The target is KWG Leptospira, from Moraxellaceae.

Target sequence: MGCLKDGLAQVKQNGKWGFIDETGKVVIPIQYDWAWSFSEGLAEVKQNGKWGFVDNTGKVVIPIQYDWTWSFLEGLAQVKQNGKWGFVDKTGKVVIPVQYDYVWVFENGKALVQLNDEEFYIDKTGKRLN

Starting minibinder sequence: QKRRKKRERVNQLVKREASQIEDTLDEMVENSSNFDADDRALIEERADKMIDHLYKTYPEEYELISEAEKRLRKRIRSVFSQ

Predicted structure:
Amino acid sequence: MGCLKDGLAQVKQNGKWGFIDETGKVVIPIQYDWAWSFSEGLAEVKQNGKWGFVDNTGKVVIPIQYDWTWSFLEGLAQVKQNGKWGFVDKTGKVVIPVQYDYVWVFENGKALVQLNDEEFYIDKTGKRLN
Amino acid sequence: QKRRKKRERVNQLVKREASQIEDTLDEMVENSSNFDADDRALIEERADKMIDHLYKTYPEEYELISEAEKRLRKRIRSVFSQ
Repeated sequence: MGCLKDGLAQVKQNGKWGFIDETGKVVIPIQYDWAWSFSEGLAEVKQNGKWGFVDNTGKVVIPIQYDWTWSFLEGLAQVKQNGKWGFVDKTGKVVIPVQYDYVWVFENGKALVQLNDEEFYIDKTGKRLN
Repeated sequence: QKRRKKRERVNQLVKREASQIEDTLDEMVENSSNFDADDRALIEERADKMIDHLYKTYPEEYELISEAEKRLRKRIRSVFSQ
């Protein structure tokens, strides 16, 4: 058994990825085109050119529908769809709508965003701060 | 003081993002996964986007980001090289 993250290790079979537990039991089905290691209780998975997140029980928490995702930081993750950016939380709720031309990470409860050549800060609810 | 805190924060973020890739590589090697060129392409794409995002977000920290990129690319080459 290799390196475990959140009690699970990635495994590849027939060109697909999934996760097994310490006993070798498949917990997350071996069906994804790619899977990153767990971070903060969720793992990014790829299927059919799209990204989403699964939890350590194998449940798809964040639908596999985004063009790109980044890791969670301060409870939110950047998601990209149709050339625009927003944020989701760990429950799969889109907390900050996918509408920004660019978004930076949250740091100390605020993130710099770009919309129509304007840059400004928002809080974790999406409310503009400046 | 604020610049020192910002640099420390950037360093932690860089390490965090790089460690996701590094942990996956370690897991692949340790588990004797049957990884191939398609797997490398996916890892390289993540690294490319991570590095581009970091440069766009923290352009003033280009030296820190550049050194992190060098270490990451070397690790990737080591895992996938003959």

All structures and outcomes here are computed by structure prediction, and none has been measured in an assay.

The first mutant, Y58F, removes the hydroxyl from a binder loop tyrosine that has no steady contact with the target. It is predicted to bind about as well as the starting design, which remains the incumbent, the best design so far. F58 makes no lasting contact either, so the hydroxyl appears dispensable at this stage.

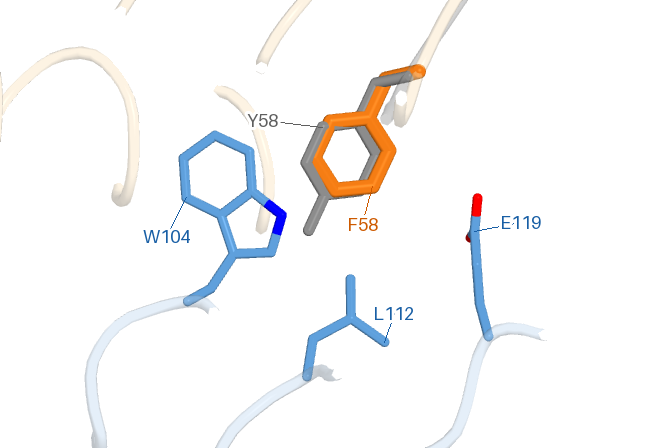
Y58F near target W104, L112 and E119, with the old binder laid onto the new pose and, as in all close-ups, the old side chain gray, the new one orange and target residues blue. Throughout, dashed lines are the polar contacts of just the one model drawn; the text counts only contacts that most of the models share.

R46P replaces an arginine in the binder's second helix that lies against target W36, W68 and W70 and forms a salt bridge with target E44. Relative to the incumbent, the predicted outcome is a large loss. The mutant cannot be placed reliably on the target. Proline offers neither the reach nor the charge of arginine and also tends to disrupt helices, so several causes are plausible.

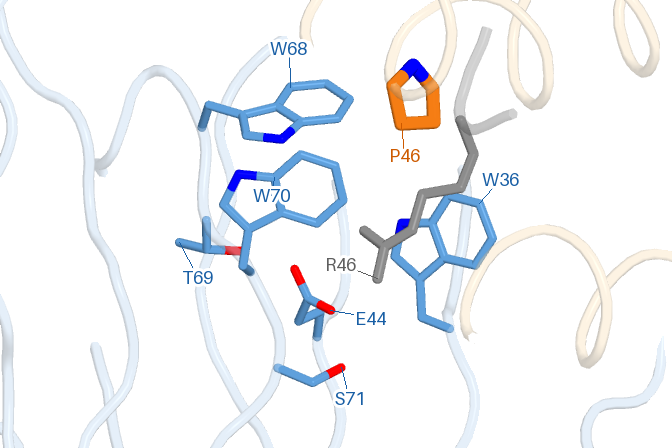
R46P with target W36, E44, W68 and W70.

R9Y puts an aromatic ring in the binder's first helix, where the arginine has no persistent target contact. The prediction is that it does essentially nothing to binding. Y9 reaches target E107 and binder L42 meets target W36, but binder E27 loses its hydrogen bond to target S37 and binder E30 leaves target C3. These shifts may cancel out.

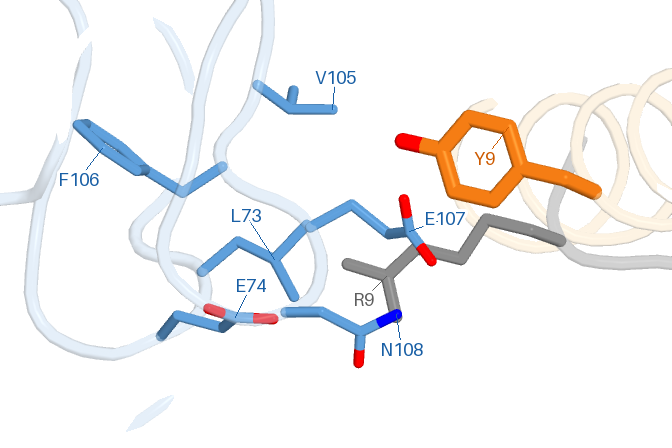
R9Y with target L73, V105 and E107.

D23S + R46I alters both of these helices. Binder D23 forms a salt bridge with target K5, while binder R46 pairs with target E44 among the tryptophans. In the computational screen, this mutant is predicted to weaken binding severely. No trustworthy bound arrangement emerges. Neither replacement can form a salt bridge, which may explain the result, but their separate contributions cannot be distinguished.

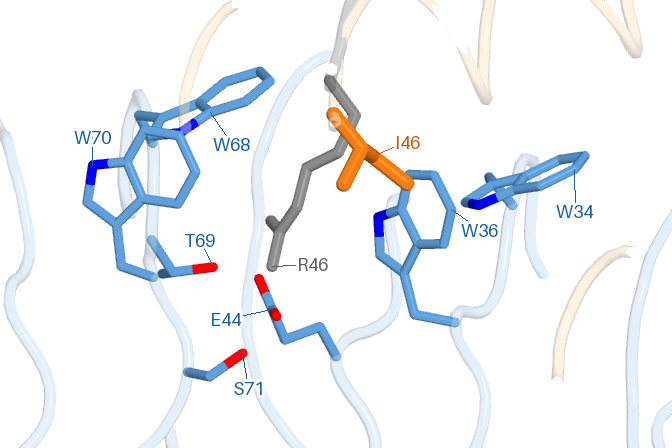
R46I with target W36, E44, W68 and W70, the mutant laid onto the earlier design's pose.

K56W replaces a second-helix lysine that has no steady partner on the target. The modelled association seems to hold, and the incumbent is retained. W56 only grazes target W104, while binder L42 gains contact with target W36. A large aromatic side chain probably adds little when so little of it meets the target.

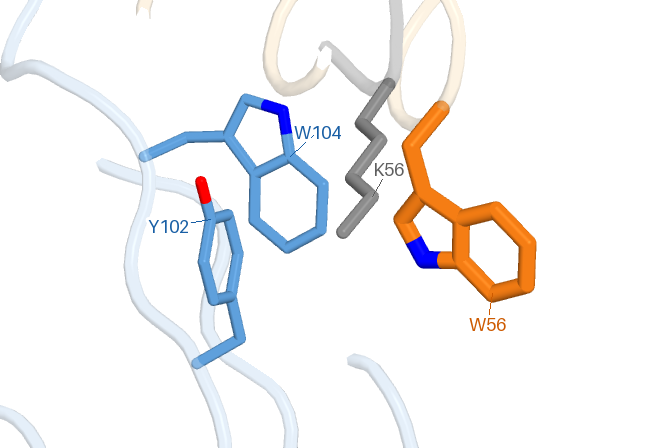
K56W with target Y102 and W104.

R16F + R46I combines the isoleucine substitution at the binder arginine that pairs with target E44 and a mutation of first-helix R16, which rests against target L73. According to the prediction, this mutant binds far worse than the incumbent. Its position on the target is uncertain. R46I is common to both double mutants and is therefore the likelier cause, although it is not tested alone.

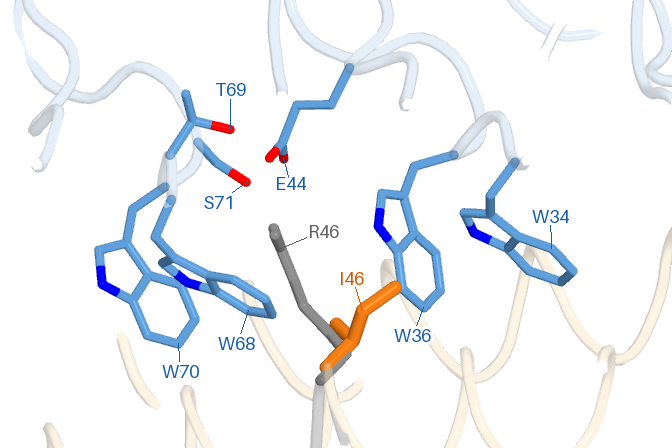
R46I with target W34, W36, E44 and W70, the mutant laid onto the earlier design's pose.

R46W sets a tryptophan where the binder's arginine touches target W36, W68, W70 and E44. This mutant is predicted to be a much weaker binder than the incumbent. Again, no dependable complex is obtained. Tryptophan is large and more compatible with a helix than proline, so the shared deficit is probably arginine's own chemistry: a slender chain whose flat, positive tip can lie against aromatic rings while pairing with a carboxylate.

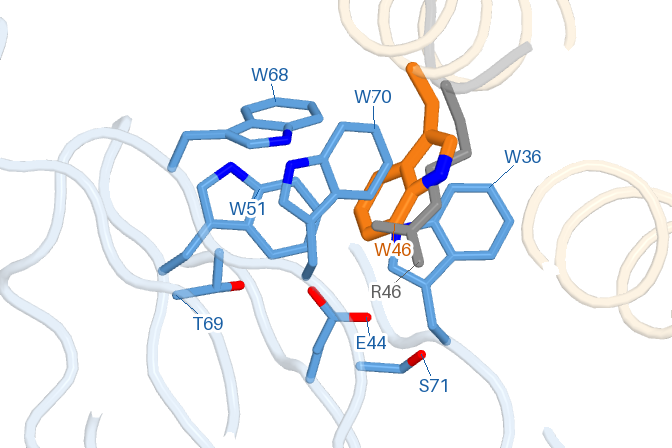
R46W with target W36, E44, W68 and W70.

H53R changes a histidine farther along the binder's second helix that contacts target Y102. Against the incumbent, the computed outcome is a gain, and this mutant takes its place. R53 lies against target W70, Y102 and W104 and hydrogen bonds to target Q78. The longer, positively charged side chain plausibly succeeds by spanning the aromatic patch and reaching a polar partner within it.

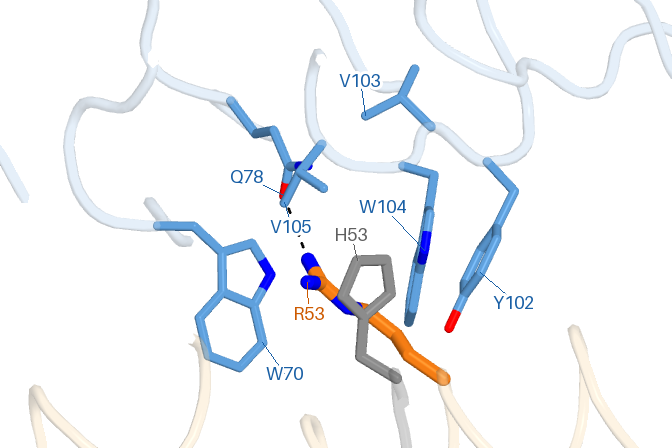
H53R with target W70, Q78, Y102 and W104.

E27D shortens a first-helix glutamate that touches target C3 and hydrogen bonds to target S37. The prediction is for no appreciable effect on binding. D27 instead touches target G2 and bonds to the backbone of target C3. Nearby, binder T24 trades its hydrogen bonds with target S37 for one with target Q10, suggesting that this polar region accepts alternative arrangements of similar value.

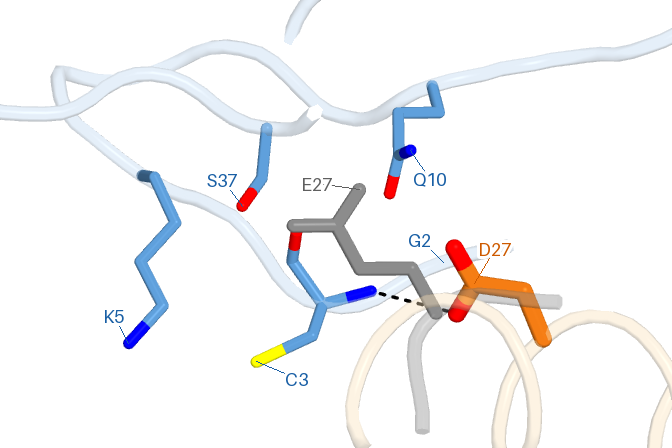
E27D with target G2, C3, Q10 and S37.

L42F enlarges a second-helix leucine that sits against target W34 and K46. The screen predicts that binding is left about the same. F42 keeps those neighbors and adds target D33. The site appears to have room for a ring, though a nonpolar ring may gain little beside an aspartate.

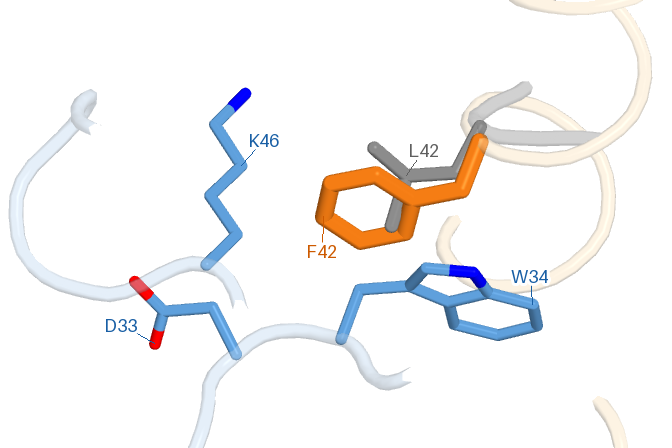
L42F with target D33, W34 and K46.

S66A falls in the binder's third helix, at a serine with no stable target contact. The predicted association seems unchanged. A66 is likewise away from the interface. Binder E27 gains contact with target Q10 and binder T57 a hydrogen bond to target W104, but these distant adjustments bring no evident advantage.

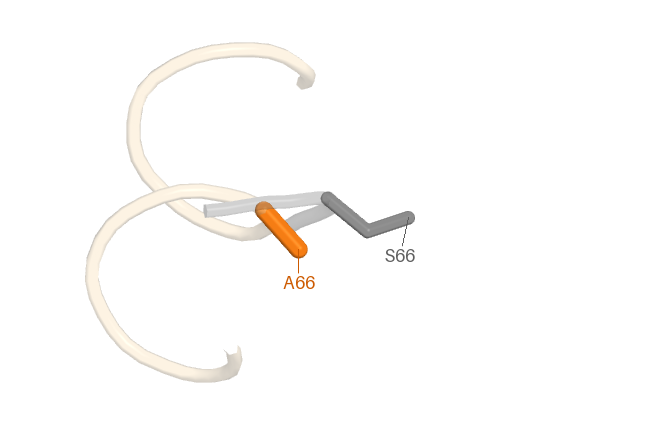
S66A, with no target residue close enough to be drawn.

E27Q + E30F removes two negative charges from the binder's first helix. Both glutamates touch target C3, and E27 also hydrogen bonds to target S37. According to the prediction, the mutant binds better than the incumbent, and both mutations are carried forward with H53R. Q27 rests against target Q10 and bonds to its backbone, while F30 covers target M1 and G2. Binder D23 gains contacts with target C3, K5 and S37, as binder T24 releases target W36 and S37. Neutral side chains may suit the target's fairly nonpolar N-terminus, but neither mutation can be credited alone.

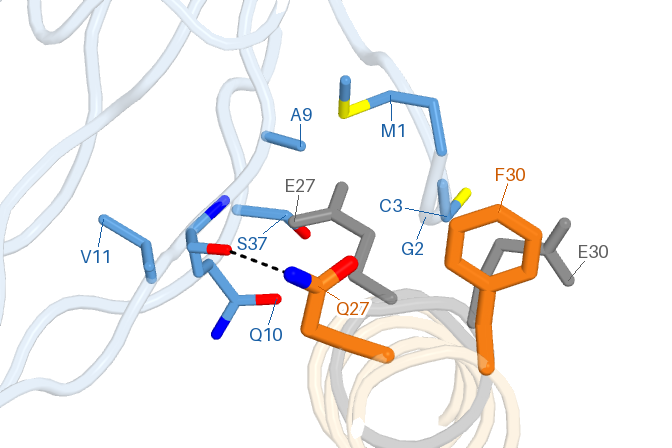
E27Q + E30F with target M1, G2, C3, Q10 and S37.

R53Q substitutes a shorter, neutral side chain for the binder arginine, which in the present incumbent touches target W70 and W104 and hydrogen bonds to target Q78. The mutant is predicted to be a weaker binder. Q53 contacts target Y102 and W104 and bonds to target Q114, but reaches neither W70 nor Q78. Hydrogen bonding alone apparently does not replace arginine's length and charge.

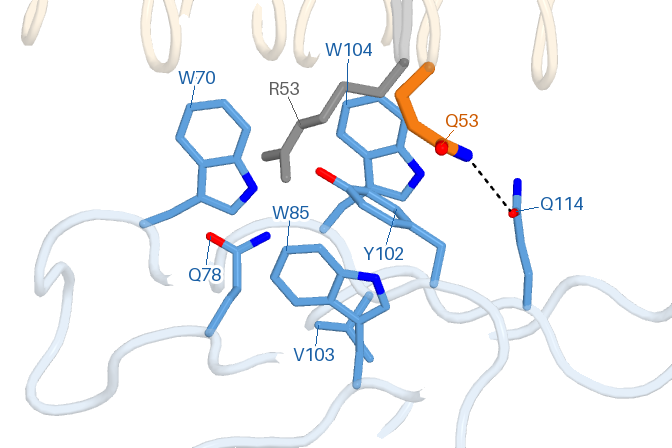
R53Q with target W70, Q78, Y102, W104 and Q114.

R53H restores the binder's original histidine in place of the arginine that engages target W70, Q78 and W104. Compared with the incumbent, the modelled outcome is a loss. H53 lies against target W104 and V105, again leaving W70 and Q78 behind. Arginine's advantage thus persists after the changes to the first helix, probably for the same reason.

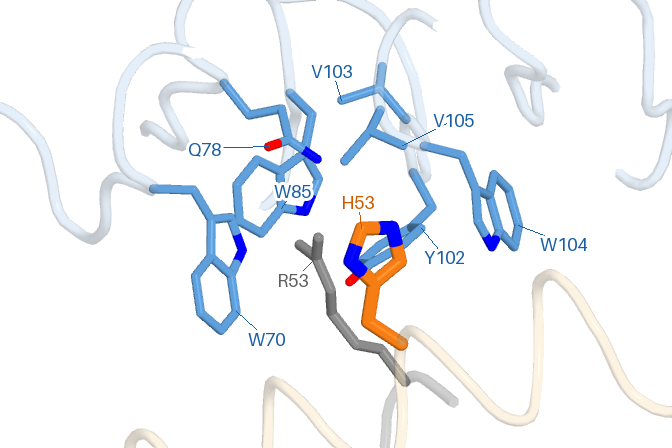
R53H with target W70, Q78, W104 and V105.

F35L mutates a phenylalanine in the loop between the binder's first and second helices, where its ring contacts target K12 and W17. The prediction is a sharp reduction in binding. L35 merely brushes K12 and does not reach W17, while binder D23 loses its hold on target S37. Leucine is hydrophobic too, so the size and flat face of the ring are the likely requirements.

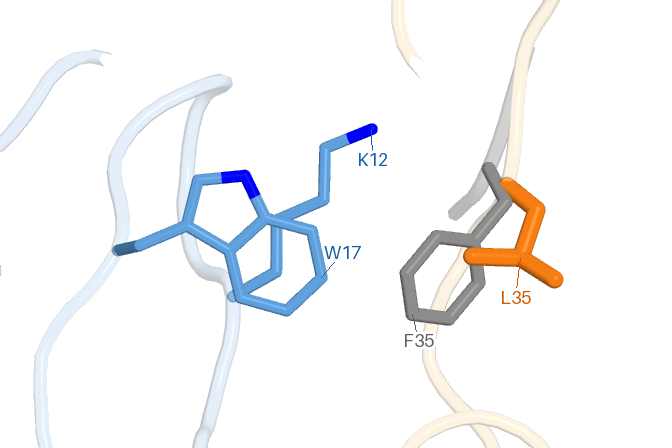
F35L with target K12 and W17.

L54F introduces a ring at a second-helix leucine that touches target W104. In the screen it is predicted to strengthen binding, and it joins the incumbent. F54 has the same partner, and may present a broader surface to the tryptophan. Elsewhere, binder R16 gains hydrogen bonds to target S39 and the backbone of target F72, while binder R46 loses contact with target W68, so some of the benefit could be indirect.

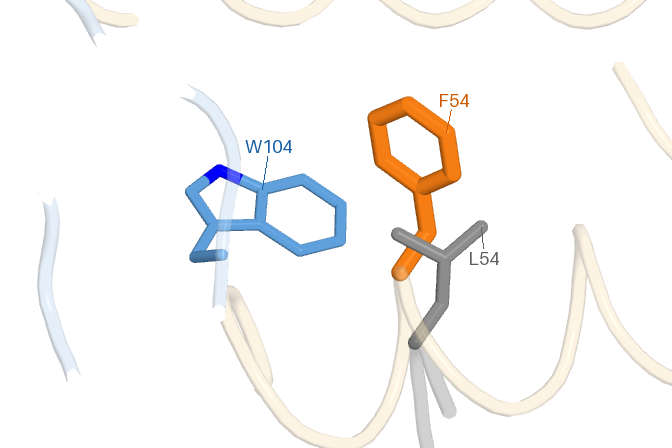
L54F with target W104.

Q27M replaces the binder glutamine that lies against target Q10 and hydrogen bonds to the backbones of target C3 and Q10. The computed association seems to hold, and glutamine is kept. M27 gives up those bonds and contacts target W17, while binder F30 loses target G2. Nonpolar contact may compensate for the polar ones, consistent with the tolerance already seen at this position.

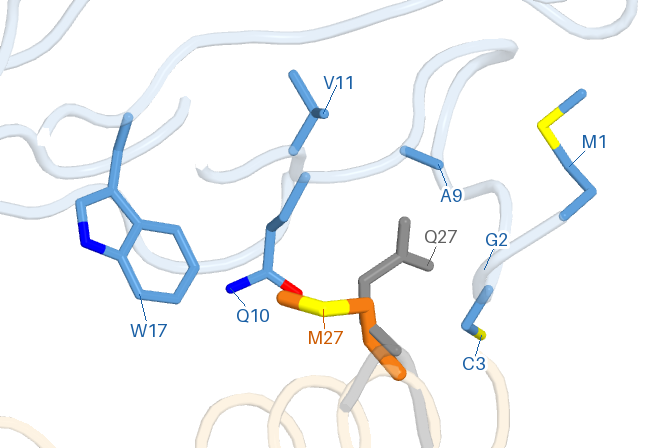
Q27M with target G2, C3, Q10 and W17.

R53Y offers an aromatic side chain in place of the binder arginine that meets target W70, Q78 and W104. According to the prediction, it binds far worse than the incumbent. Y53 retains W104 and bonds to the backbone of target V105 but, like glutamine and histidine, misses W70 and Q78. Binder F54 and Y58 also lose their contacts with target W104, and binder T57 shifts its hydrogen bond from target Y102 to W104. The rigid ring may unsettle its neighbors, which could explain the size of the loss.

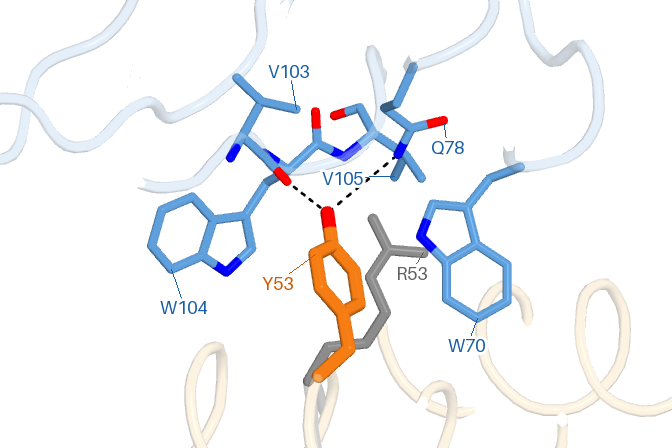
R53Y with target W70, Q78, W104 and V105.

I43L moves the branch point of a second-helix side chain that contacts target W34. The mutant is predicted to be about as effective a binder as the incumbent, which stands. L43 touches both W34 and W36 of the target, while binder R16 loses its bond to target S39 and binder Q27 its side-on contact with target Q10. Either aliphatic shape appears adequate here.

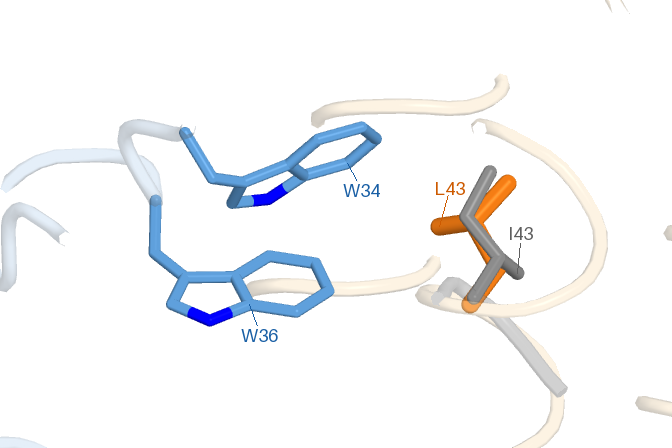
I43L with target W34 and W36.

The best design overall carries E27Q + E30F + H53R + L54F. It is predicted to bind far better than the starting design, and its interface is modelled with confidence.

Final sequence: QKRRKKRERVNQLVKREASQIEDTLDQMVFNSSNFDADDRALIEERADKMIDRFYKTYPEEYELISEAEKRLRKRIRSVFSQ

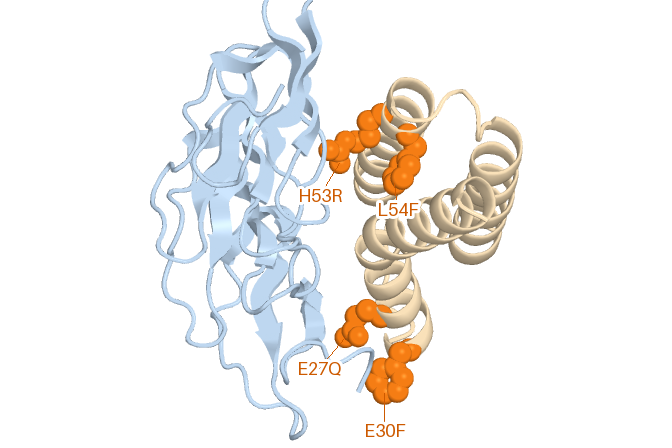
The final complex, with the target pale blue, the binder pale orange and side chains that differ from the start shown as orange spheres.

Against this tryptophan-rich surface, the predictions favor arginine where aromatic rings adjoin a polar partner. Binder R46 lies against target W36 and W70 and pairs with target E44, while binder R53 spans target W70 and W104 and bonds to target Q78. Every replacement tried for either arginine, aromatic ones included, accompanies weaker predicted binding.

The predictions favor phenylalanine over leucine at binder position 35, beside target K12, and at position 54, against target W104. They also prefer binder Q27 and F30, as a pair, to glutamates near the target's N-terminus. Binder D23 and D39 form salt bridges with target K5 and K12 in the final model, although their individual value is not established.

There is more latitude at binder position 27, and at positions 42 and 43, where the hydrophobic alternatives tried near target W34 are tolerated. Mutations at binder positions 9, 56, 58 and 66, made while these lack steady target contacts, bring no predicted gain. The changes to avoid are replacing R46 or R53, shrinking F35, and adding rings merely because the target is aromatic.